# A minibinder for a cupin domain: replacements at the interface

The binder covers a stretch of strands and loops on its target, a cupin domain-containing protein from Actinomycetes. This surface includes a pocket lined with nonpolar side chains, an acidic strand leading into a proline- and leucine-bearing loop, and a long loop near the C-terminus. All structures and binding effects here are model predictions, and experiments could show something different.

Target sequence: MRLISETEERTTRTPAGLMAGLAAPSQGSNQISTWRVEMAADIDSPLHVITADQVWTITEGTWEFTVEGETVKATAGQTVVLAADEPRQFRVVSGPGQAIVAMLPTGQAGAPGNDARQNLPWAQ

Starting binder sequence: NDDEDEEEKLEMALFLLKDQIKYYKEKVDNGEESPEDAAKKLIKFAYELIKAFLNGKIYLLMI

The 63-residue binder has two helices and a tail. Helix 1 runs from the target's long loop, around N114, past target P46 and L47 to the acidic strand at D44. Helix 2 meets target P15, D42, I43 and P46. The tail places binder I63 in the pocket, among target M19, V37, W56 and F90.

## Candidate 1: Y23K, E48F and Y59D

Carrying Y23K, E48F and Y59D, the binder is predicted to interact with the target more weakly than the starting design does. Originally, binder Y23 hydrogen-bonds to target D44, binder E48 rests on target P15, and binder Y59 lies against target Q118 and P121. The candidate cannot be placed reliably, so its new contacts are unknown. Losing both aromatic rings is a plausible cost.

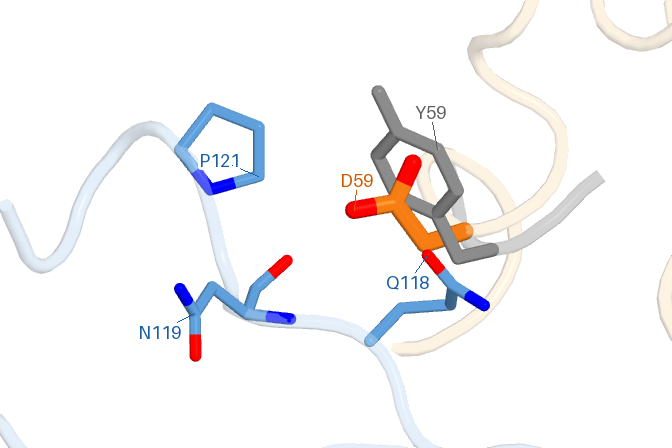
Y59D beside target Q118, N119 and P121, with the old side chain gray, the new one orange and target residues blue. Only one of the repeated predictions is pictured each time, with dashes for its possible hydrogen bonds; only those that persist from model to model count as bonds in the text.

## Candidate 2: M12Y and Y23N

M12Y and Y23N together weaken predicted binding. In helix 1, M12 lies against target N114 and A116, while Y23 reaches target D44 and Q89. No dependable binding arrangement emerges. Tyrosine may fit the long loop less easily than flexible methionine, or asparagine may be too short to stand in for Y23.

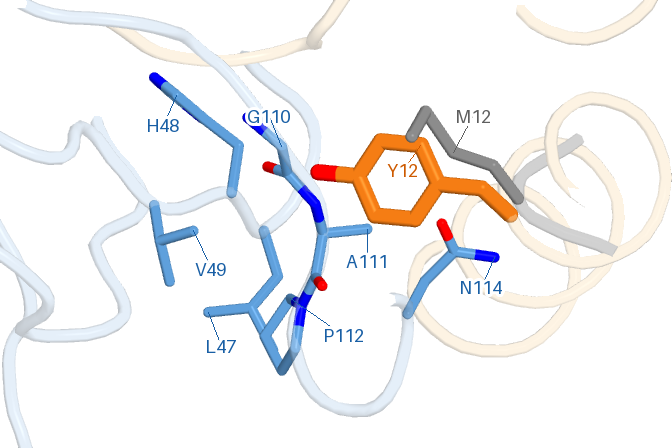
M12Y, laid onto the earlier design's pose, near target L47, A111, P112 and N114.

## Candidate 3: K41I and F45A

With K41I and F45A, the binder's modelled hold on the target loosens. Both sites are in helix 2, where K41 touches target D42 and F45 covers target P46. The candidate's position is uncertain, but it gives up a positive charge beside an acid and a ring against a proline, and either could matter.

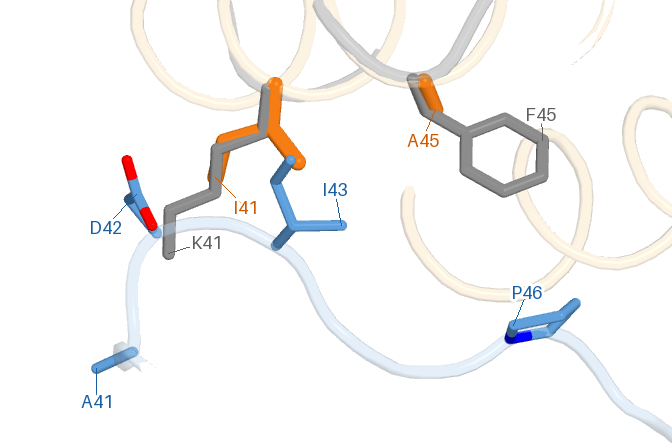
K41I and F45A, laid onto the earlier design's pose, near target D42, I43 and P46.

## Candidate 4: L16G and M62K

Carrying L16G and M62K, the binder forms a weaker computed interaction than the best design so far, still the starting one. L16 in helix 1 contacts target P46, and M62 in the tail sits against target H48, A109 and G110. The new contacts cannot be established. Glycine could destabilize the helix, while lysine could bring a charge into a site better suited to methionine.

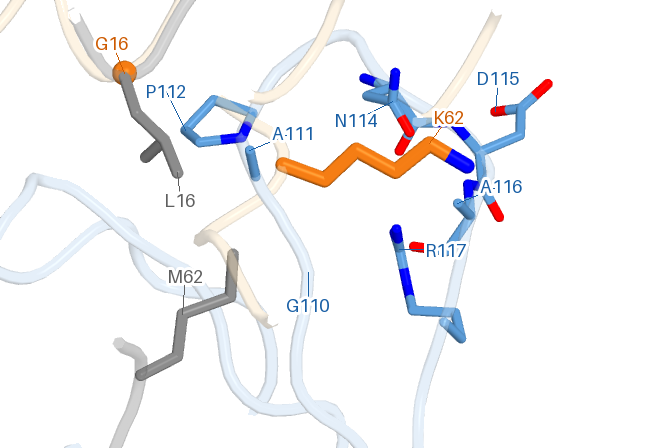
M62K and L16G, laid onto the earlier design's pose, with target G110, A111, P112 and N114.

## Candidate 5: F15L and F45G

F15L and F45G are predicted to weaken binding. F15 in helix 1 spans target L47, A111 and P112, and binder F45 rests on target P46. The candidate has no trustworthy placement. As in candidate 3, the F45 ring is gone, which suggests it is useful, although neither candidate tests it alone.

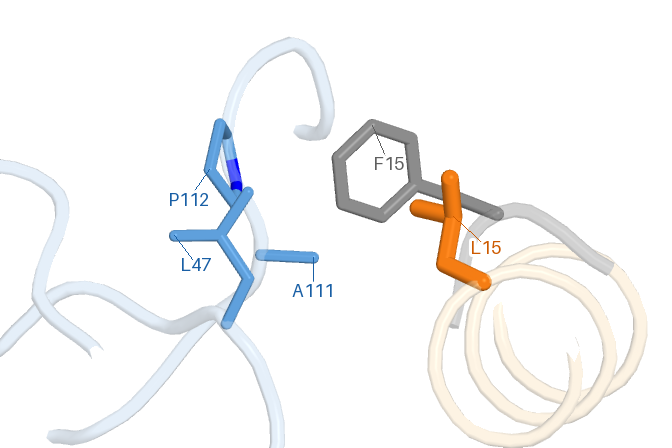
F15L beside target L47, A111 and P112.

## Candidate 6: Q20F and K27R

With Q20F and K27R, the predicted hold tightens. In helix 1, Q20 touches only target P46, whereas F20 extends over target D44, S45 and P46. R27, like the lysine before it, sits near the positive target R91. Elsewhere, binder K41 forms a salt bridge with target D42, and binder E33 comes near the like-charged target D42 and D44. The ring's broader coverage is a likely source of the gain, though arginine may contribute. Both replacements are carried forward.

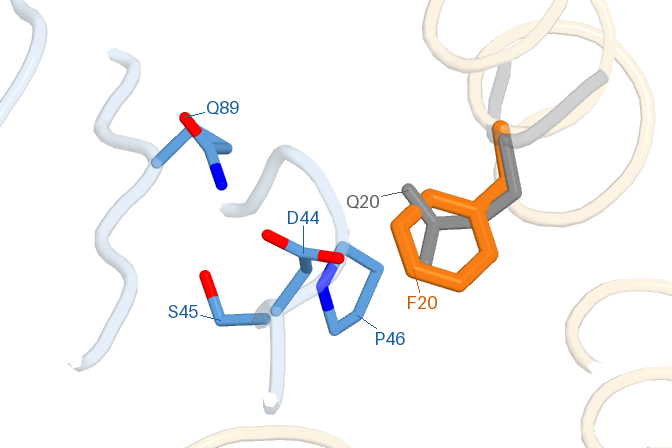
Q20F beside target D44, S45, P46 and Q89.

## Candidate 7: R27W and K57L

Carrying R27W and K57L, the binder is expected to interact far more weakly than the best design so far. Binder R27 lies near target R91, and K57 in the tail only grazes target Q118. The candidate cannot be positioned with confidence. The old contacts do not explain so large a loss, since removing R27 should ease a repulsion.

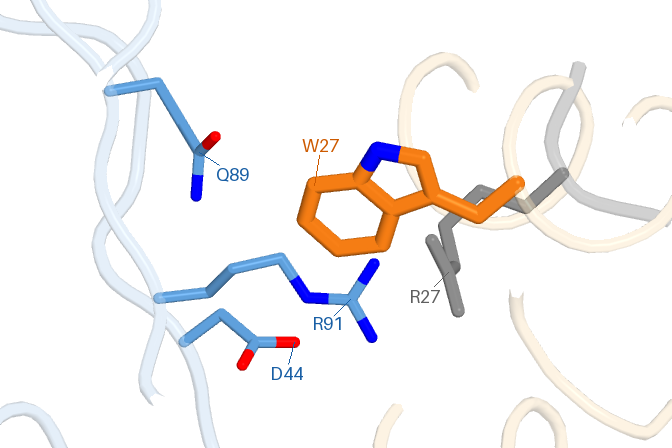
R27W beside target D44, Q89 and R91.

## Candidate 8: K9E and R27H

K9E and R27H greatly weaken modelled binding. K9 in helix 1 makes only glancing contact with target Q118, and binder R27 neighbours target R91. No reliable complex emerges. Like candidate 7, this one removes R27 and makes the binder more negative, which may be unfavorable against a surface bearing target D42, D44 and D115.

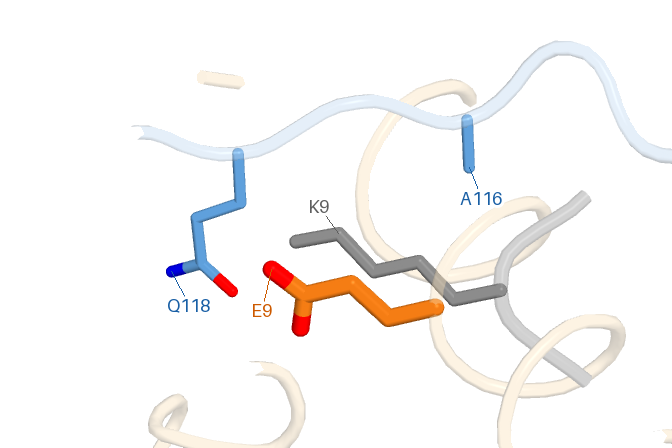
K9E beside target A116 and Q118.

## Candidate 9: L16K and Y24F

With L16K and Y24F, the computed hold loosens sharply. In helix 1, L16 now lightly brushes target P46, L47 and A111, while Y24 hydrogen-bonds to target D44. The new arrangement is unresolved. Lysine would put a charge beside a nonpolar patch, and phenylalanine lacks the bonding hydroxyl, so either may contribute.

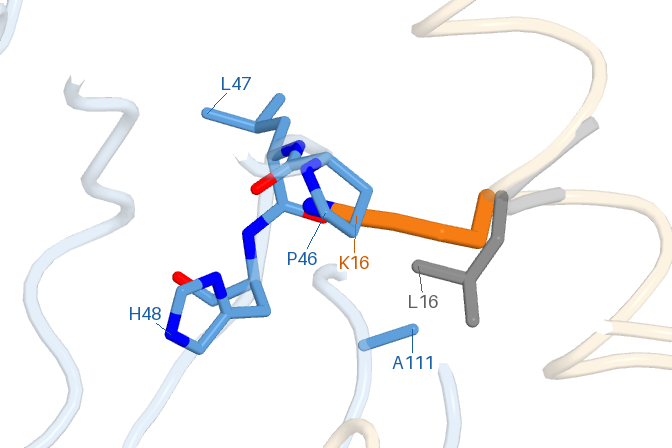
L16K, laid onto the earlier design's pose, near target P46, L47, H48 and A111.

## Candidate 10: E48Q and L60D

Carrying E48Q and L60D, the binder has a weaker predicted interaction than the best design so far. Q48 in helix 2 keeps the contact with target P15. In the tail, L60 rests on target T14, but D60 lies against target W122, whose ring is probably a poor partner for a carboxylate. The hydrogen bond from binder Y23 to target D44 also disappears.

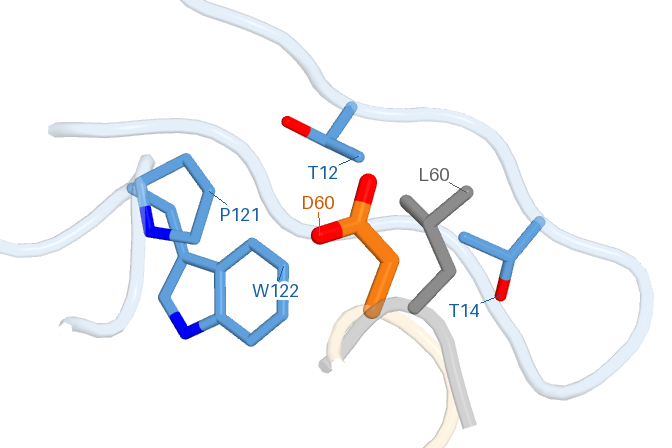
L60D beside target T12, T14, P121 and W122.

## Candidate 11: E8N and E48I

E8N and E48I weaken predicted binding. E8 in helix 1 has a backbone hydrogen bond with target N114 and sits near the like-charged target D115. Binder N8 removes the repulsion but loses the bond, touching target A116 instead. Binder I48 stays on target P15. The loss may also reflect changes at target D44, which no longer hydrogen-bonds to binder Y23 or packs against binder Y24.

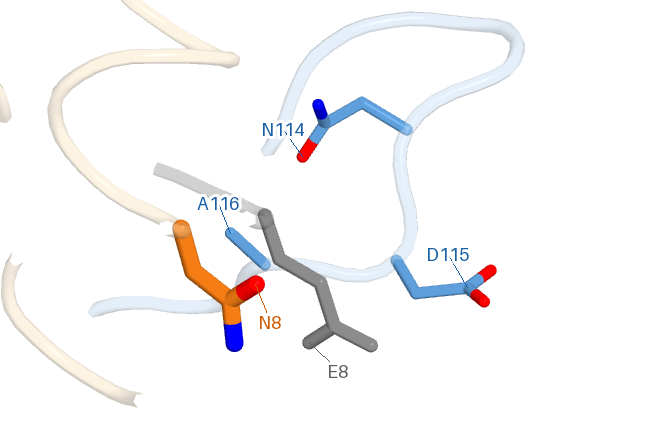
E8N beside target N114, D115 and A116.

## Candidate 12: E8K and L61F

With E8K and L61F, the modelled hold tightens. Binder K8 keeps the backbone bond with target N114, touches target A116 and turns the repulsion from target D115 into a salt bridge. In the tail, F61 settles against target P46, which leucine scarcely reaches. Charge pairing and fuller packing could both help, and both replacements are kept.

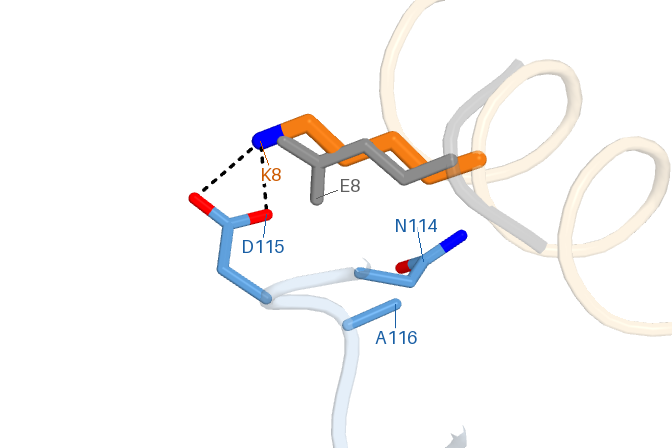
E8K beside target N114, D115 and A116.

## Candidate 13: K9M, E33K and I63P

Carrying K9M, E33K and I63P, the binder is predicted to interact far more strongly than the best design so far. Binder M9 lies against target A116 and Q118, where lysine made little contact. In the loop between the helices, K33 replaces a repulsion from target D42 with a salt bridge.

Binder P63 remains in the pocket against target M19, W56 and F90. It gives up contact with target V37, and its backbone hydrogen bond moves from target H48 to Q54. Elsewhere, binder M12 gains contact with target A111, and binder G56 gains a backbone bond with target Q118. Added packing, matched charges and a stiffer tail end may all contribute, but their shares cannot be separated. All three replacements are carried forward.

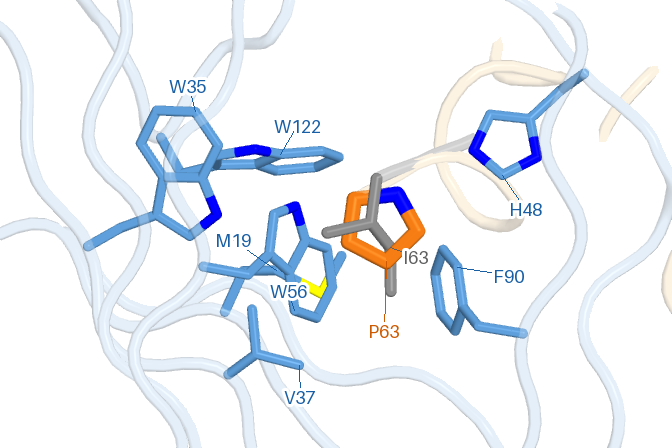
I63P among target M19, V37, H48, W56 and F90.

## Candidate 14: D19S and L60M

D19S and L60M greatly weaken computed binding. D19 in helix 1 rests against target L47, which the shorter serine hardly reaches. M60 keeps the tail's contact with target T14. Binder M12 loses its packing against target A111 and N114, hinting at a shift of helix 1, but these modest changes explain the large loss only in part.

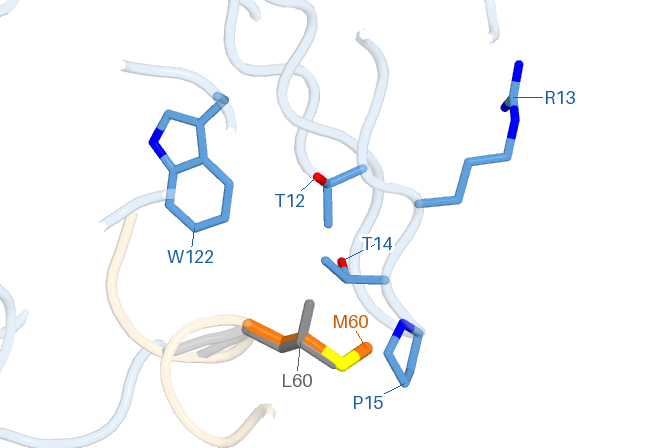
L60M beside target T12, T14, P15 and W122.

## Candidate 15: M9Q and Y24A

With M9Q and Y24A, the predicted hold becomes much looser. Binder Q9 trades methionine's packing for a hydrogen bond to target Q118. Binder A24 loses tyrosine's bond and packing with target D44 and has no steady contact. Binder M12 and F20 lose some packing too. New polar links, from binder D19 to the backbone of target L47 and from binder R27 to target D44, apparently cannot make up for these losses.

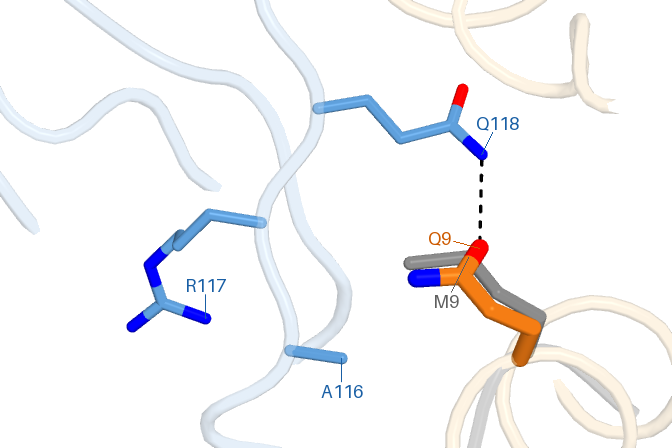
M9Q beside target A116, R117 and Q118.

## Candidate 16: F15V, Y24W and E48Q

Carrying F15V, Y24W and E48Q, the binder forms a predicted interaction that roughly matches that of the best design so far. Binder V15 keeps contact with target A111 but not L47 or P112. Binder W24 covers target D44 without a hydrogen bond, and binder Q48 stays on target P15.

Binder K8 loses its links to the long loop, while binder M12 and L16 gain contacts with target R117 and A111, respectively. Gains and losses may cancel, and a ring at binder position 24 may matter more than its hydrogen bond. The replacements are not kept.

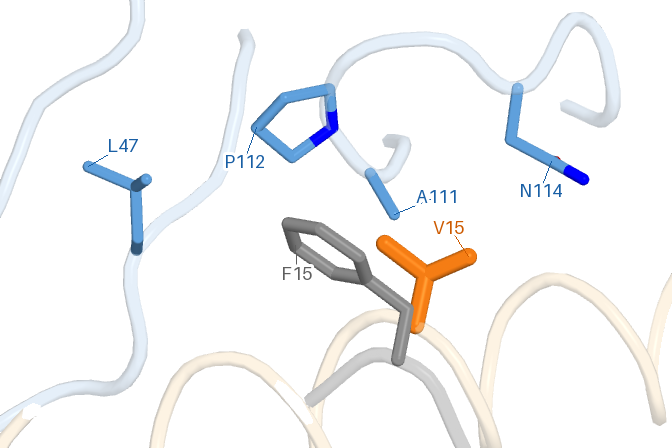
F15V beside target L47, A111, P112 and N114.

## Candidate 17: E11P and Y23I

E11P and Y23I are expected to weaken binding. Binder position 11 only skims target N114 before and after, but proline may distort helix 1. Binder I23 keeps contact with target Q89 and loses both the bond and the packing with target D44. Salt bridges appear from binder R27 to target D44 and from binder E32 to target R91, seemingly without compensating.

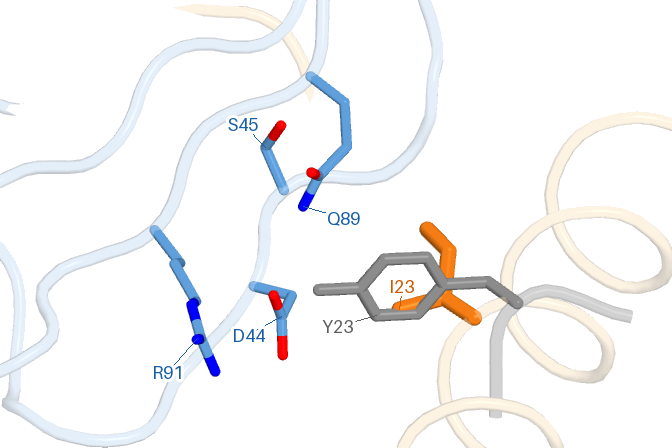
Y23I beside target D44, S45, Q89 and R91.

## The design with E8K, K9M, Q20F, K27R, E33K, L61F and I63P

Candidate 13 is the best design overall. Its interface is modelled with confidence, and its predicted binding is far stronger than that of the starting design.

Final binder sequence: NDDEDEEKMLEMALFLLKDFIKYYKERVDNGEKSPEDAAKKLIKFAYELIKAFLNGKIYLFMP

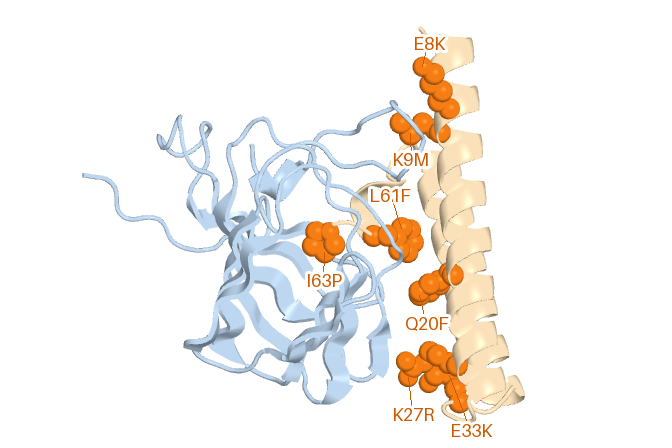
The whole final complex, with the target pale blue, the binder pale orange and side chains that differ from the start as orange spheres.

## What this target wants from a binder

Along target D44 to P46, the predictions favor aromatic side chains. Binder F20, F45 and F61 gather around the proline, while binder Y23 and Y24 cover and hydrogen-bond to the aspartate. At the edges they favor positive partners for the target's acids, with binder K33 and K41 facing target D42, and binder K8 facing target D115.

Against the target's long loop, the favored design places flexible nonpolar side chains, binder M9, M12 and M62. Its tail makes backbone bonds with target Q118, lays Y59 against target P121 and W122, rests L60 on target T14 and seats a compact, nonpolar P63 in the pocket. Binder positions 15 and 48 appear to allow some variation.

The predictions disfavor candidates that remove the rings at binder positions 23, 24 or 45, add charge at 16, 59, 60 or 62, or put glycine or proline within the helices. They also argue for keeping binder D19, R27 and L60, though the contacts say less about why. Every candidate combines replacements, so these preferences for individual positions remain inferences.